A site that mixes exposed hydrocarbon with amides and charged groups asks two things of a binder: it must cover the nonpolar surface, and it must replace the water it strips from the polar groups alongside. The GntR-type helix-turn-helix domain of an uncharacterized Agrobacterium vitis transcriptional regulator, encoded in the TAR-I ttuE-ttuC' intergenic region, presents such a site to an antibody Fv. All structures and binding outcomes here come from computed models of the complex, not from measurement.

Target: AGRVSAAYHAIRNAIRTNVFPPGYQAAEIEIARQLGMSRTPVHEAMARLQEDGLVRILPKKGIIICAL

Starting Fv: VH: QVQLVQSGAEVKKPGASVKVSCKASGYTSPLFEDHWVRQAPGQGLEWMGRISTLLNLTKYAPRLQDRVTMTRDTSTSTVYMELSSLRSEDTAVYYCARDESGRLIYWGQGTTVTVSS VL: DVVMTQSPLSLPVTLGQPASISCKSSQSLDFDDDYTFLNWFQQRPGQSPRRLIYEASNRASGVPDRFSGSGSGTDFTLKISRVEAEDVGVYYCMQDLQGTGTFGQGTRLEIK

This is the structural model for those sequences.
């Protein structure tokens, strides 16, 4: 629970601060590695970000950052 | 190509602190980690810690976590490692390294820190 | 803590002959079915280290094809098919499972 929220906010912050610019493709495994998490909470966070319109999930790869 | 240039050699007394800088130039991926690794004379490599792109999250080697701090200044593309309460066994060459996407890694030239009375 | 154990610690080799270095970890370095968090580094005398192998078996950019890595789980091997003079140095395996790193003790490769 806390891990999904932490991953969500970390990715959203990277998007907000343009660390992840629109069109950037971020690999799921690398995000998990940087956060010191398994893939599961990261994937759940990505799903929430997609619901918010901030990313699109690329199956078995990661996310692509949406244009605002 | 990314290049990492470290600050110069330091001589310190026991009990002092040292702060080593590592300045990056060239293109890099948005997702990377900066690591610090040290090597005492005649010894192997010892991983000290890392600082990530995401929220500047840090993880430190347990042996050092009470004495080491890593920070990043994005405006100057510089990462810092500060080691406090220095002891003679902290005498080493200190390297920074940038890991891009787990595949590419770039190393600084090393910074010699000597701790002596 | 993950403990990394290398063998041998000293490896004298005749030029042109193969060399093999073993690395064992105290726990599996496999992450799901997709990644193995095992790296190999080379440090030539007087130089900064460089990565040779990532994810147990992938050569890093610019690394000659005489270097190969293999293994999974807890048992890993670095091989040099034909040792050249420039290969003198110390070789380290390193794990980075869960965001923390550990190096093996190092294997010093020397020319006989």
């Amino acid at each position: 629970a806390g891990r999904v929220s932490a991953a969500y906010h970390a990715i959203r912050n990277a998007i907000r601060t343009n660390v992840f610019p629109p069109g950037y493709q971020a690999a799921e495994i690398e995000i998990a590695r940087q956060l010191g998490m398994s893939r599961t909470p990261v994937h759940e966070a990505m799903a929430r970000l997609q619901e918010d319109g901030l990313v699109r999930i690329l199956p078995k790869k990661g996310i692509i950052i949406c244009a605002l | 190509q990314v290049q990492l240039v470290q600050s110069g050699a330091e001589v310190k007394k026991p009990g002092a602190s040292v702060k080593v800088s590592c300045k990056a130039s060239g293109y890099t991926s948005p997702l990377f980690e900066d690591h610090w690794v040290r090597q005492a004379p005649g010894q192997g490599l010892e991983w000290m810690g890392r600082i990530s792109t995401l929220l500047n999250l840090t993880k430190y080697a347990p042996r050092l976590q009470d004495r080491v701090t890593m920070t990043r200044d994005t405006s100057t593309s510089t990462v810092y490692m500060e080691l406090s309460s220095l002891r003679s066994e902290d005498t080493a060459v200190y390297y920074c390294a940038r890991d891009e996407s787990g595949r590419l890694i770039y190393w600084g030239q090393g910074t010699t820190v000597t701790v002596s009375s | 803590d993950v403990v990394m154990t290398q063998s041998p610690l000293s490896l004298p080799v005749t030029l042109g002959q193969p060399a093999s270095i073993s690395c064992k970890s105290s726990q599996s370095l496999d992450f799901d079915d997709d990644y193995t968090f095992l790296n190999w580094f080379q440090q030539r005398p007087g130089q900064s280290p460089r990565r040779l192998i990532y994810e147990a078996s992938n050569r890093a950019s610019g690394v000659p094809d005489r270097f190969s890595g293999s293994g999974s789980g807890t048992d890993f091997t670095l091989k040099i098919s034909r040792v050249e003079a420039e290969d003198v140095g110390v070789y380290y395996c390193m794990q980075d499972l869960q965001g923390t790193g550990t190096f093996g003790q190092g294997t010093r490769l020397e020319i006989k």

Antibody residues are marked HC (heavy chain) or LC (light chain) and numbered sequentially along each chain; unmarked residues belong to the target. Each variant is built on and compared with the reference, the best design so far, which is initially the starting Fv.

## Variant 1

HC Leu55→Phe enlarges a side chain resting on Ala10 and Asn13, while LC Tyr35→Ile removes a ring lying against Ile29. The pair is predicted to impair binding. No reliable pose emerges, and neither mutation can be blamed alone.

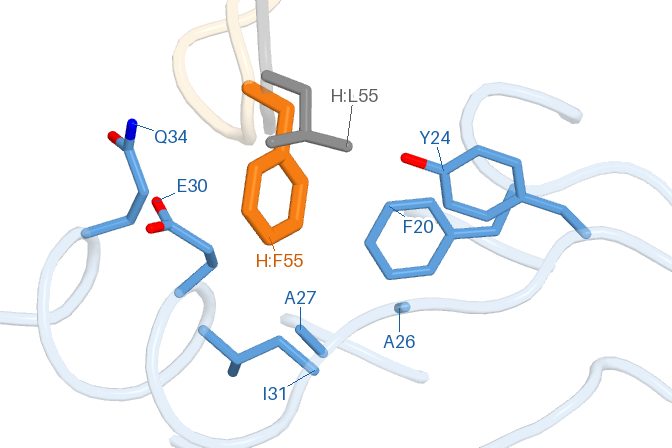
HC Leu55→Phe near Phe20, Tyr24 and Gln34, with the old binder overlaid on the new pose (old side chain gray, new orange, target residues blue). Throughout, dashed lines are the polar contacts of just the one model drawn; a bond that most other predictions lack is treated as absent in the text.

## Variant 2

HC Phe32→His alters a residue whose backbone hydrogen-bonds to Gln34. The prediction is impaired binding, with the Fv's placement uncertain. Since histidine offers the same backbone, the phenyl ring may help shape the loop.

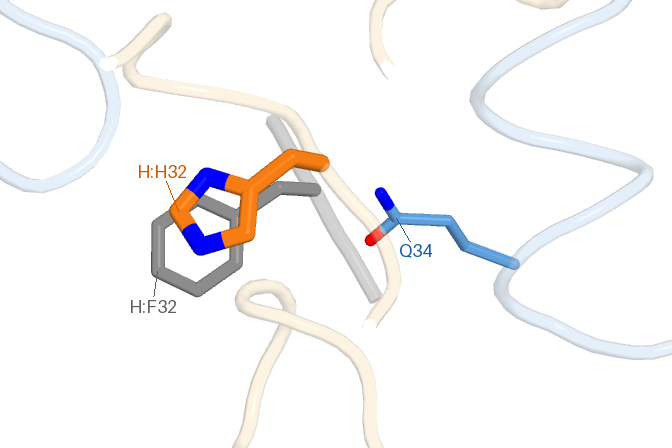
HC Phe32→His beside Gln34.

## Variant 3

HC Leu31→Asn puts an amide where leucine touches Phe20, Glu30 and Gln34. HC Glu33→Gln neutralizes a residue that pairs with Arg33 and touches Gln34. Together they are predicted to impair binding, leaving no dependable model of the complex. Lost hydrophobic surface, lost charge or both could be responsible.

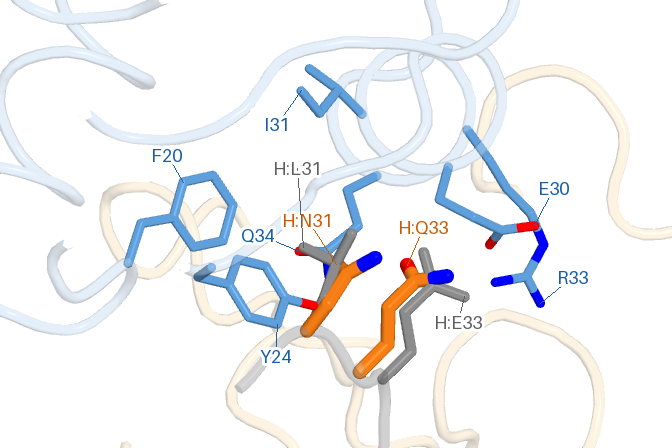
HC Leu31→Asn and HC Glu33→Gln with Phe20, Glu30, Arg33 and Gln34.

## Variant 4

HC Pro30→Asp replaces a ring that sits against Tyr24. This is predicted to impair binding, and the docking becomes doubtful. A carboxylate probably suits the aromatic surface poorly, and the loop also loses proline's rigidity.

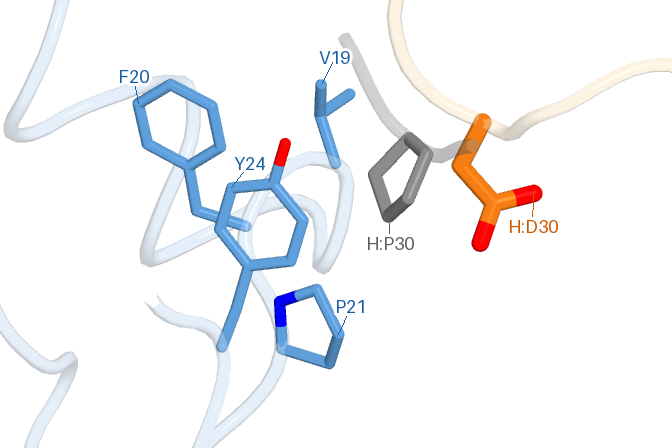
HC Pro30→Asp near Val19, Phe20, Pro21 and Tyr24.

## Variant 5

LC Tyr35→Leu makes a neighbor of Ile29 aliphatic. Predicted binding is essentially unchanged, so the reference stands. Leucine still meets Ile29, suggesting that this contact needs no aromatic ring.

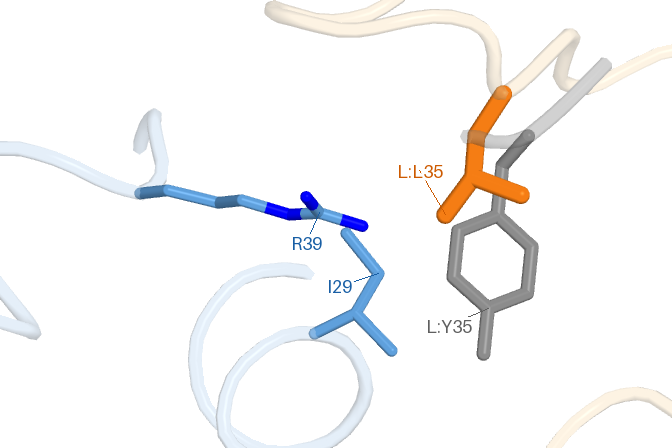
LC Tyr35→Leu with Ile29 and Arg39.

## Variant 6

HC Thr53→Ser removes a methyl group from a CDR-H2 residue whose backbone bonds to Gln34. The mutation is predicted to improve binding and enters the reference. Serine keeps that bond and adds a side-chain hydrogen bond to Gln34, while HC Pro30 gains contact with Val19 and Phe20. Without the methyl, the hydroxyl may turn more freely toward the glutamine.

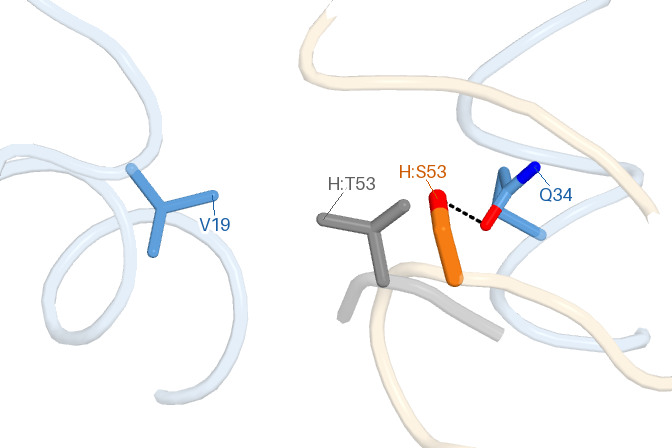
HC Thr53→Ser with Val19 and Gln34.

## Variant 7

HC Arg50→Asn removes a side chain that now hydrogen-bonds to the Arg33 backbone but brings like charges together. LC Asp34→Glu lengthens a salt-bridge partner of Arg39. Little change in binding is predicted, and neither is kept. The asparagine makes no lasting contact, while the glutamate preserves the bridge. Relief of repulsion may offset the lost hydrogen bond.

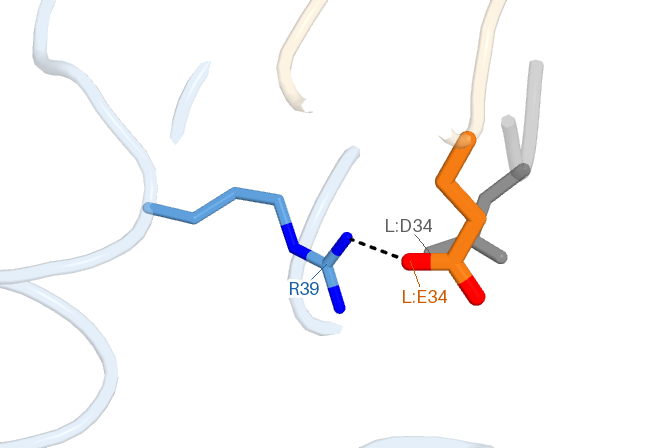
LC Asp34→Glu beside Arg39.

## Variant 8

HC Arg50→Glu reverses that same charge beside Arg33. Modelled binding stays about level, and the reference holds. The glutamate only grazes Arg33, and HC Glu33 loses its bridge to that residue, so the reversal apparently yields no useful ion pair.

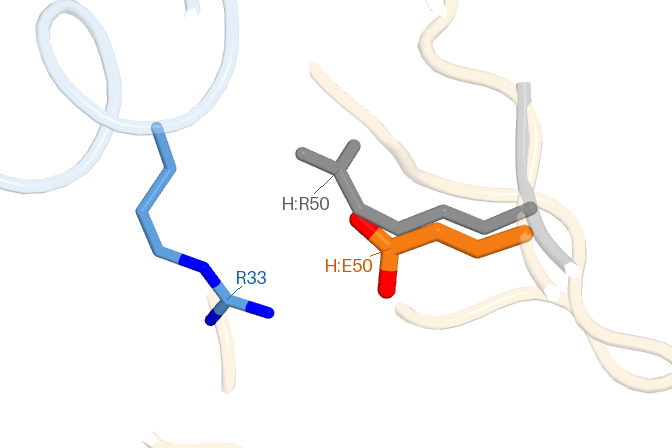
HC Arg50→Glu beside Arg33.

## Variant 9

HC Leu31→Val shortens the CDR-H1 side chain touching Phe20 and Gln34. It is predicted to impair binding severely, and the Fv can no longer be placed with confidence. Because valine is also nonpolar, leucine's reach or shape probably matters.

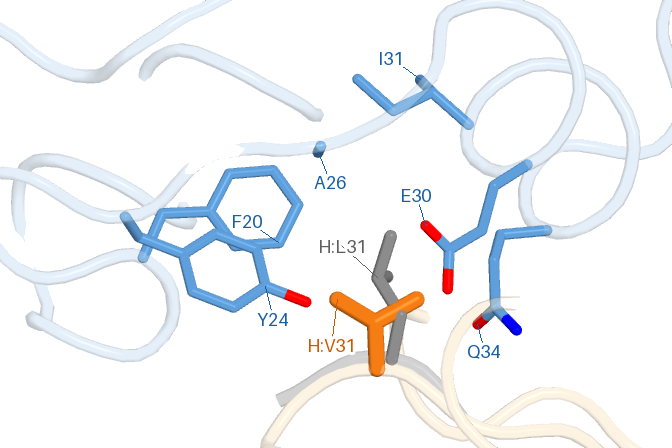
HC Leu31→Val among Phe20, Tyr24, Ala26, Glu30 and Gln34.

## Variant 10

HC Arg50→Asp puts a shorter acid in place of the arginine bonded to the Arg33 backbone. Binding is predicted to be impaired. Aspartate makes no persistent contact, and the neighboring HC Ser52 and HC Leu57 release Gln34 and Leu35, respectively, although HC Asp99 gains a bridge to Arg33. Glutamate is tolerated here, so a disturbed CDR-H2 is a likelier cause than charge alone.

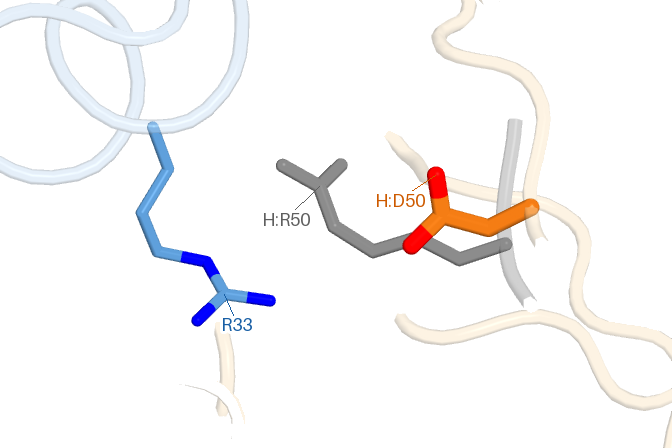
HC Arg50→Asp with Arg33.

## Variant 11

HC Arg50→Asp, next to Arg33, is combined with LC Phe31→Met, which replaces a ring touching Ile29 and Arg39. The combination is predicted to impair binding. Methionine retains only Ile29, and the aspartate again sits idle. The HC mutation is unfavorable by itself, so methionine's own effect is unclear.

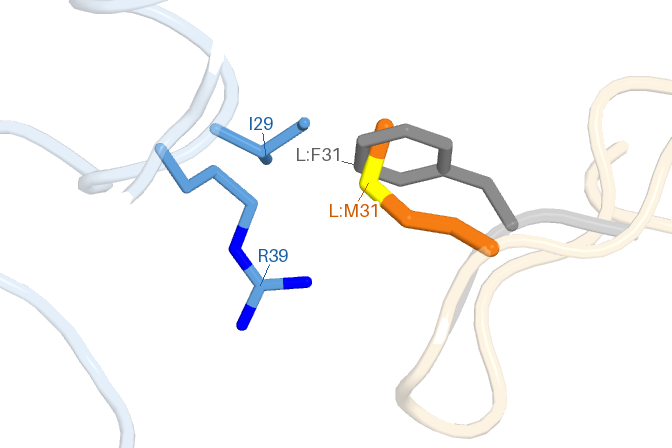
LC Phe31→Met with Ile29 and Arg39.

## Variant 12

HC Leu54→Phe enlarges a residue that nestles against Phe20, Gln34 and Leu35 and bonds to Gln34 through its backbone. The exchange is predicted to impair binding, with no trustworthy pose. The rigid ring may be too bulky for this space.

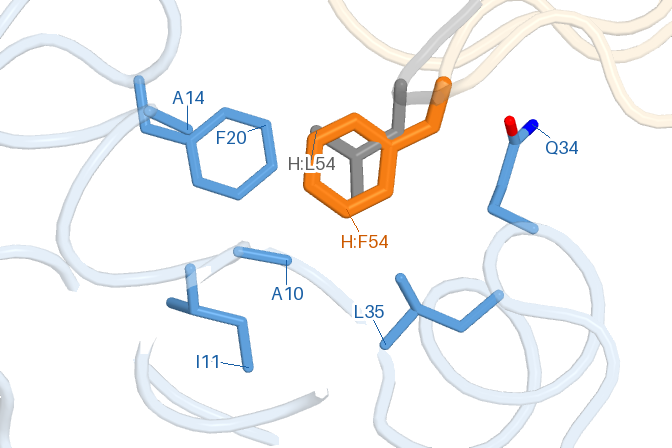
HC Leu54→Phe among Ala14, Phe20, Gln34 and Leu35.

## Variant 13

HC Leu104→Tyr changes a CDR-H3 residue without stable target contact, and LC Phe37→Met replaces a ring lying against Arg33. A large improvement in binding is predicted, and both join the reference. Methionine still touches Arg33, while tyrosine remains disengaged. HC Arg50 no longer crowds Arg33 with like charge, and the HC Glu33 bridge to it disappears. Flexible methionine may accommodate the target arginine better, or tyrosine may brace the loops; their contributions cannot be separated.

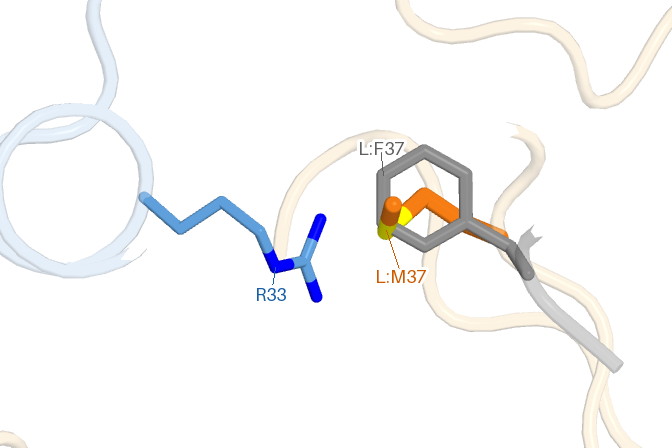
LC Phe37→Met beside Arg33.

## Variant 14

HC Ser53→Leu adds nonpolar bulk where the backbone bonds to Gln34. This is predicted to impair binding sharply. The backbone bond survives, but HC Pro30 loses Val19 and HC Ser101 loses its hydrogen bond to Glu30. Taken with the threonine comparison, this suggests a preference for a small polar side chain.

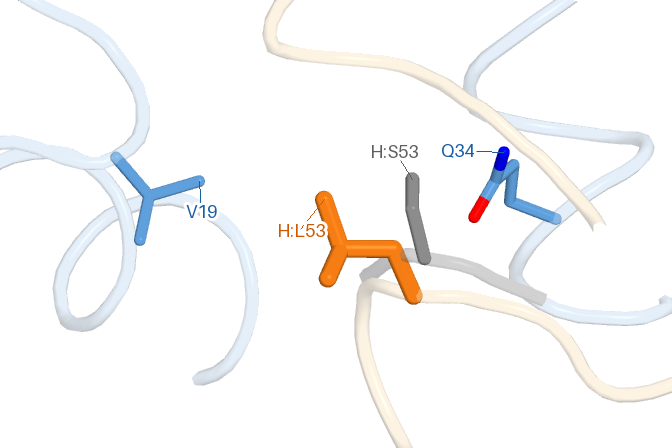
HC Ser53→Leu with Val19 and Gln34.

## Variant 15

HC Ile105→Asp introduces charge at a CDR-H3 position with no regular target partner. It is predicted to improve binding slightly and is carried forward. Aspartate finds no partner either, and the scattered contact changes elsewhere do not explain the gain.

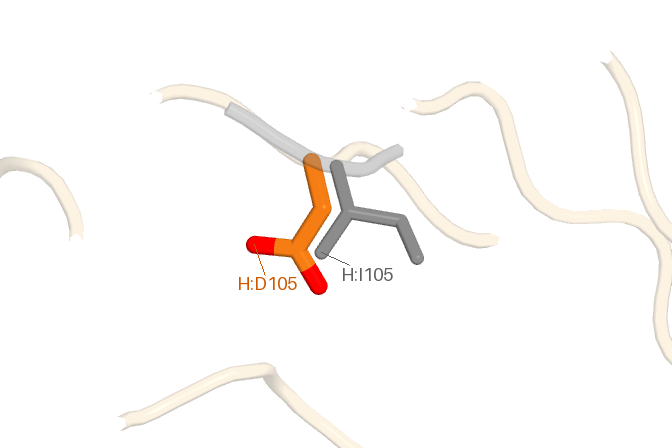
HC Ile105→Asp, with no target residue close enough to draw.

## Variant 16

HC Asp99→Glu extends an acid that pairs with Arg33 in the starting Fv but has no sustained contact in the reference. The predicted effect on binding is negligible, and the mutation is dropped. Even with the extra methylene, the side chain does not engage the target.

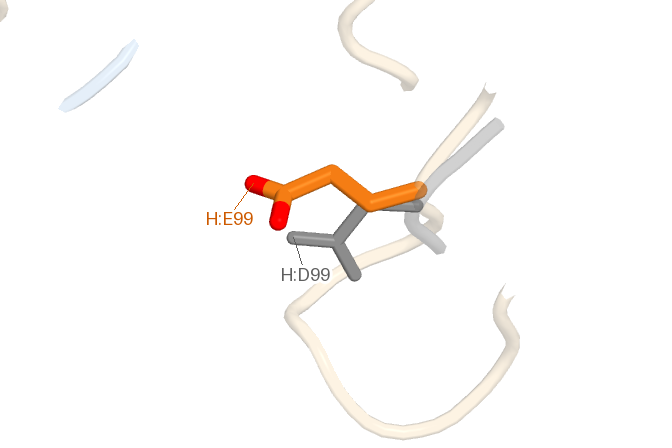
HC Asp99→Glu, with no target residue in drawing range.

## The resulting design

The best design carries HC Thr53→Ser, HC Leu104→Tyr, HC Ile105→Asp and LC Phe37→Met. Its interface is confidently modelled, and its predicted binding is much improved over the starting Fv.

Final Fv: VH: QVQLVQSGAEVKKPGASVKVSCKASGYTSPLFEDHWVRQAPGQGLEWMGRISSLLNLTKYAPRLQDRVTMTRDTSTSTVYMELSSLRSEDTAVYYCARDESGRYDYWGQGTTVTVSS VL: DVVMTQSPLSLPVTLGQPASISCKSSQSLDFDDDYTMLNWFQQRPGQSPRRLIYEASNRASGVPDRFSGSGSGTDFTLKISRVEAEDVGVYYCMQDLQGTGTFGQGTRLEIK

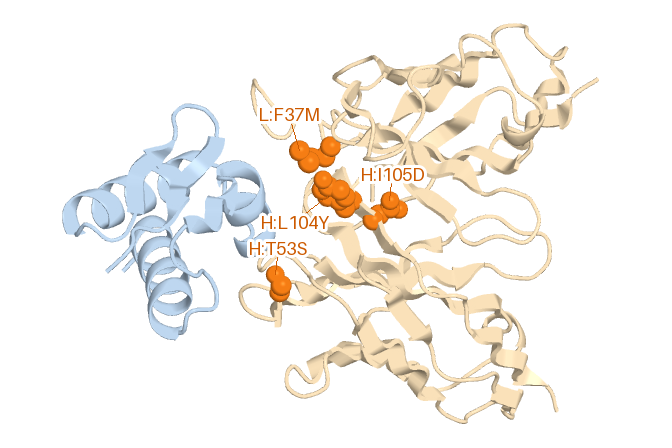
The final complex, with the target pale blue, the binder pale orange and the mutated side chains as orange spheres.

The predictions favor a binder organized around Gln34, which hydrogen-bonds to the backbones of HC Phe32, HC Ser53 and HC Leu54. Serine, whose hydroxyl adds another bond, is preferred to threonine or leucine at HC 53. Nearby, HC Pro30, HC Leu31 and HC Leu54 cover the hydrophobic surface around Phe20, where fit appears strict. The models disfavor aspartate at HC 30, the shorter valine at HC 31, histidine at HC 32 and the bulkier phenylalanine at HC 54.

On the light chain, the favored arrangement places acids at LC 32 and LC 34 against Arg39, and hydrophobic surface at LC 31 and LC 35 against Ile29, with leucine acceptable at LC 35. Arg33 pairs with LC Asp96 and rests against LC Met37, whose predicted benefit is seen only together with HC Tyr104. Adding an acid at HC 50 brings no predicted gain, and aspartate there is best avoided.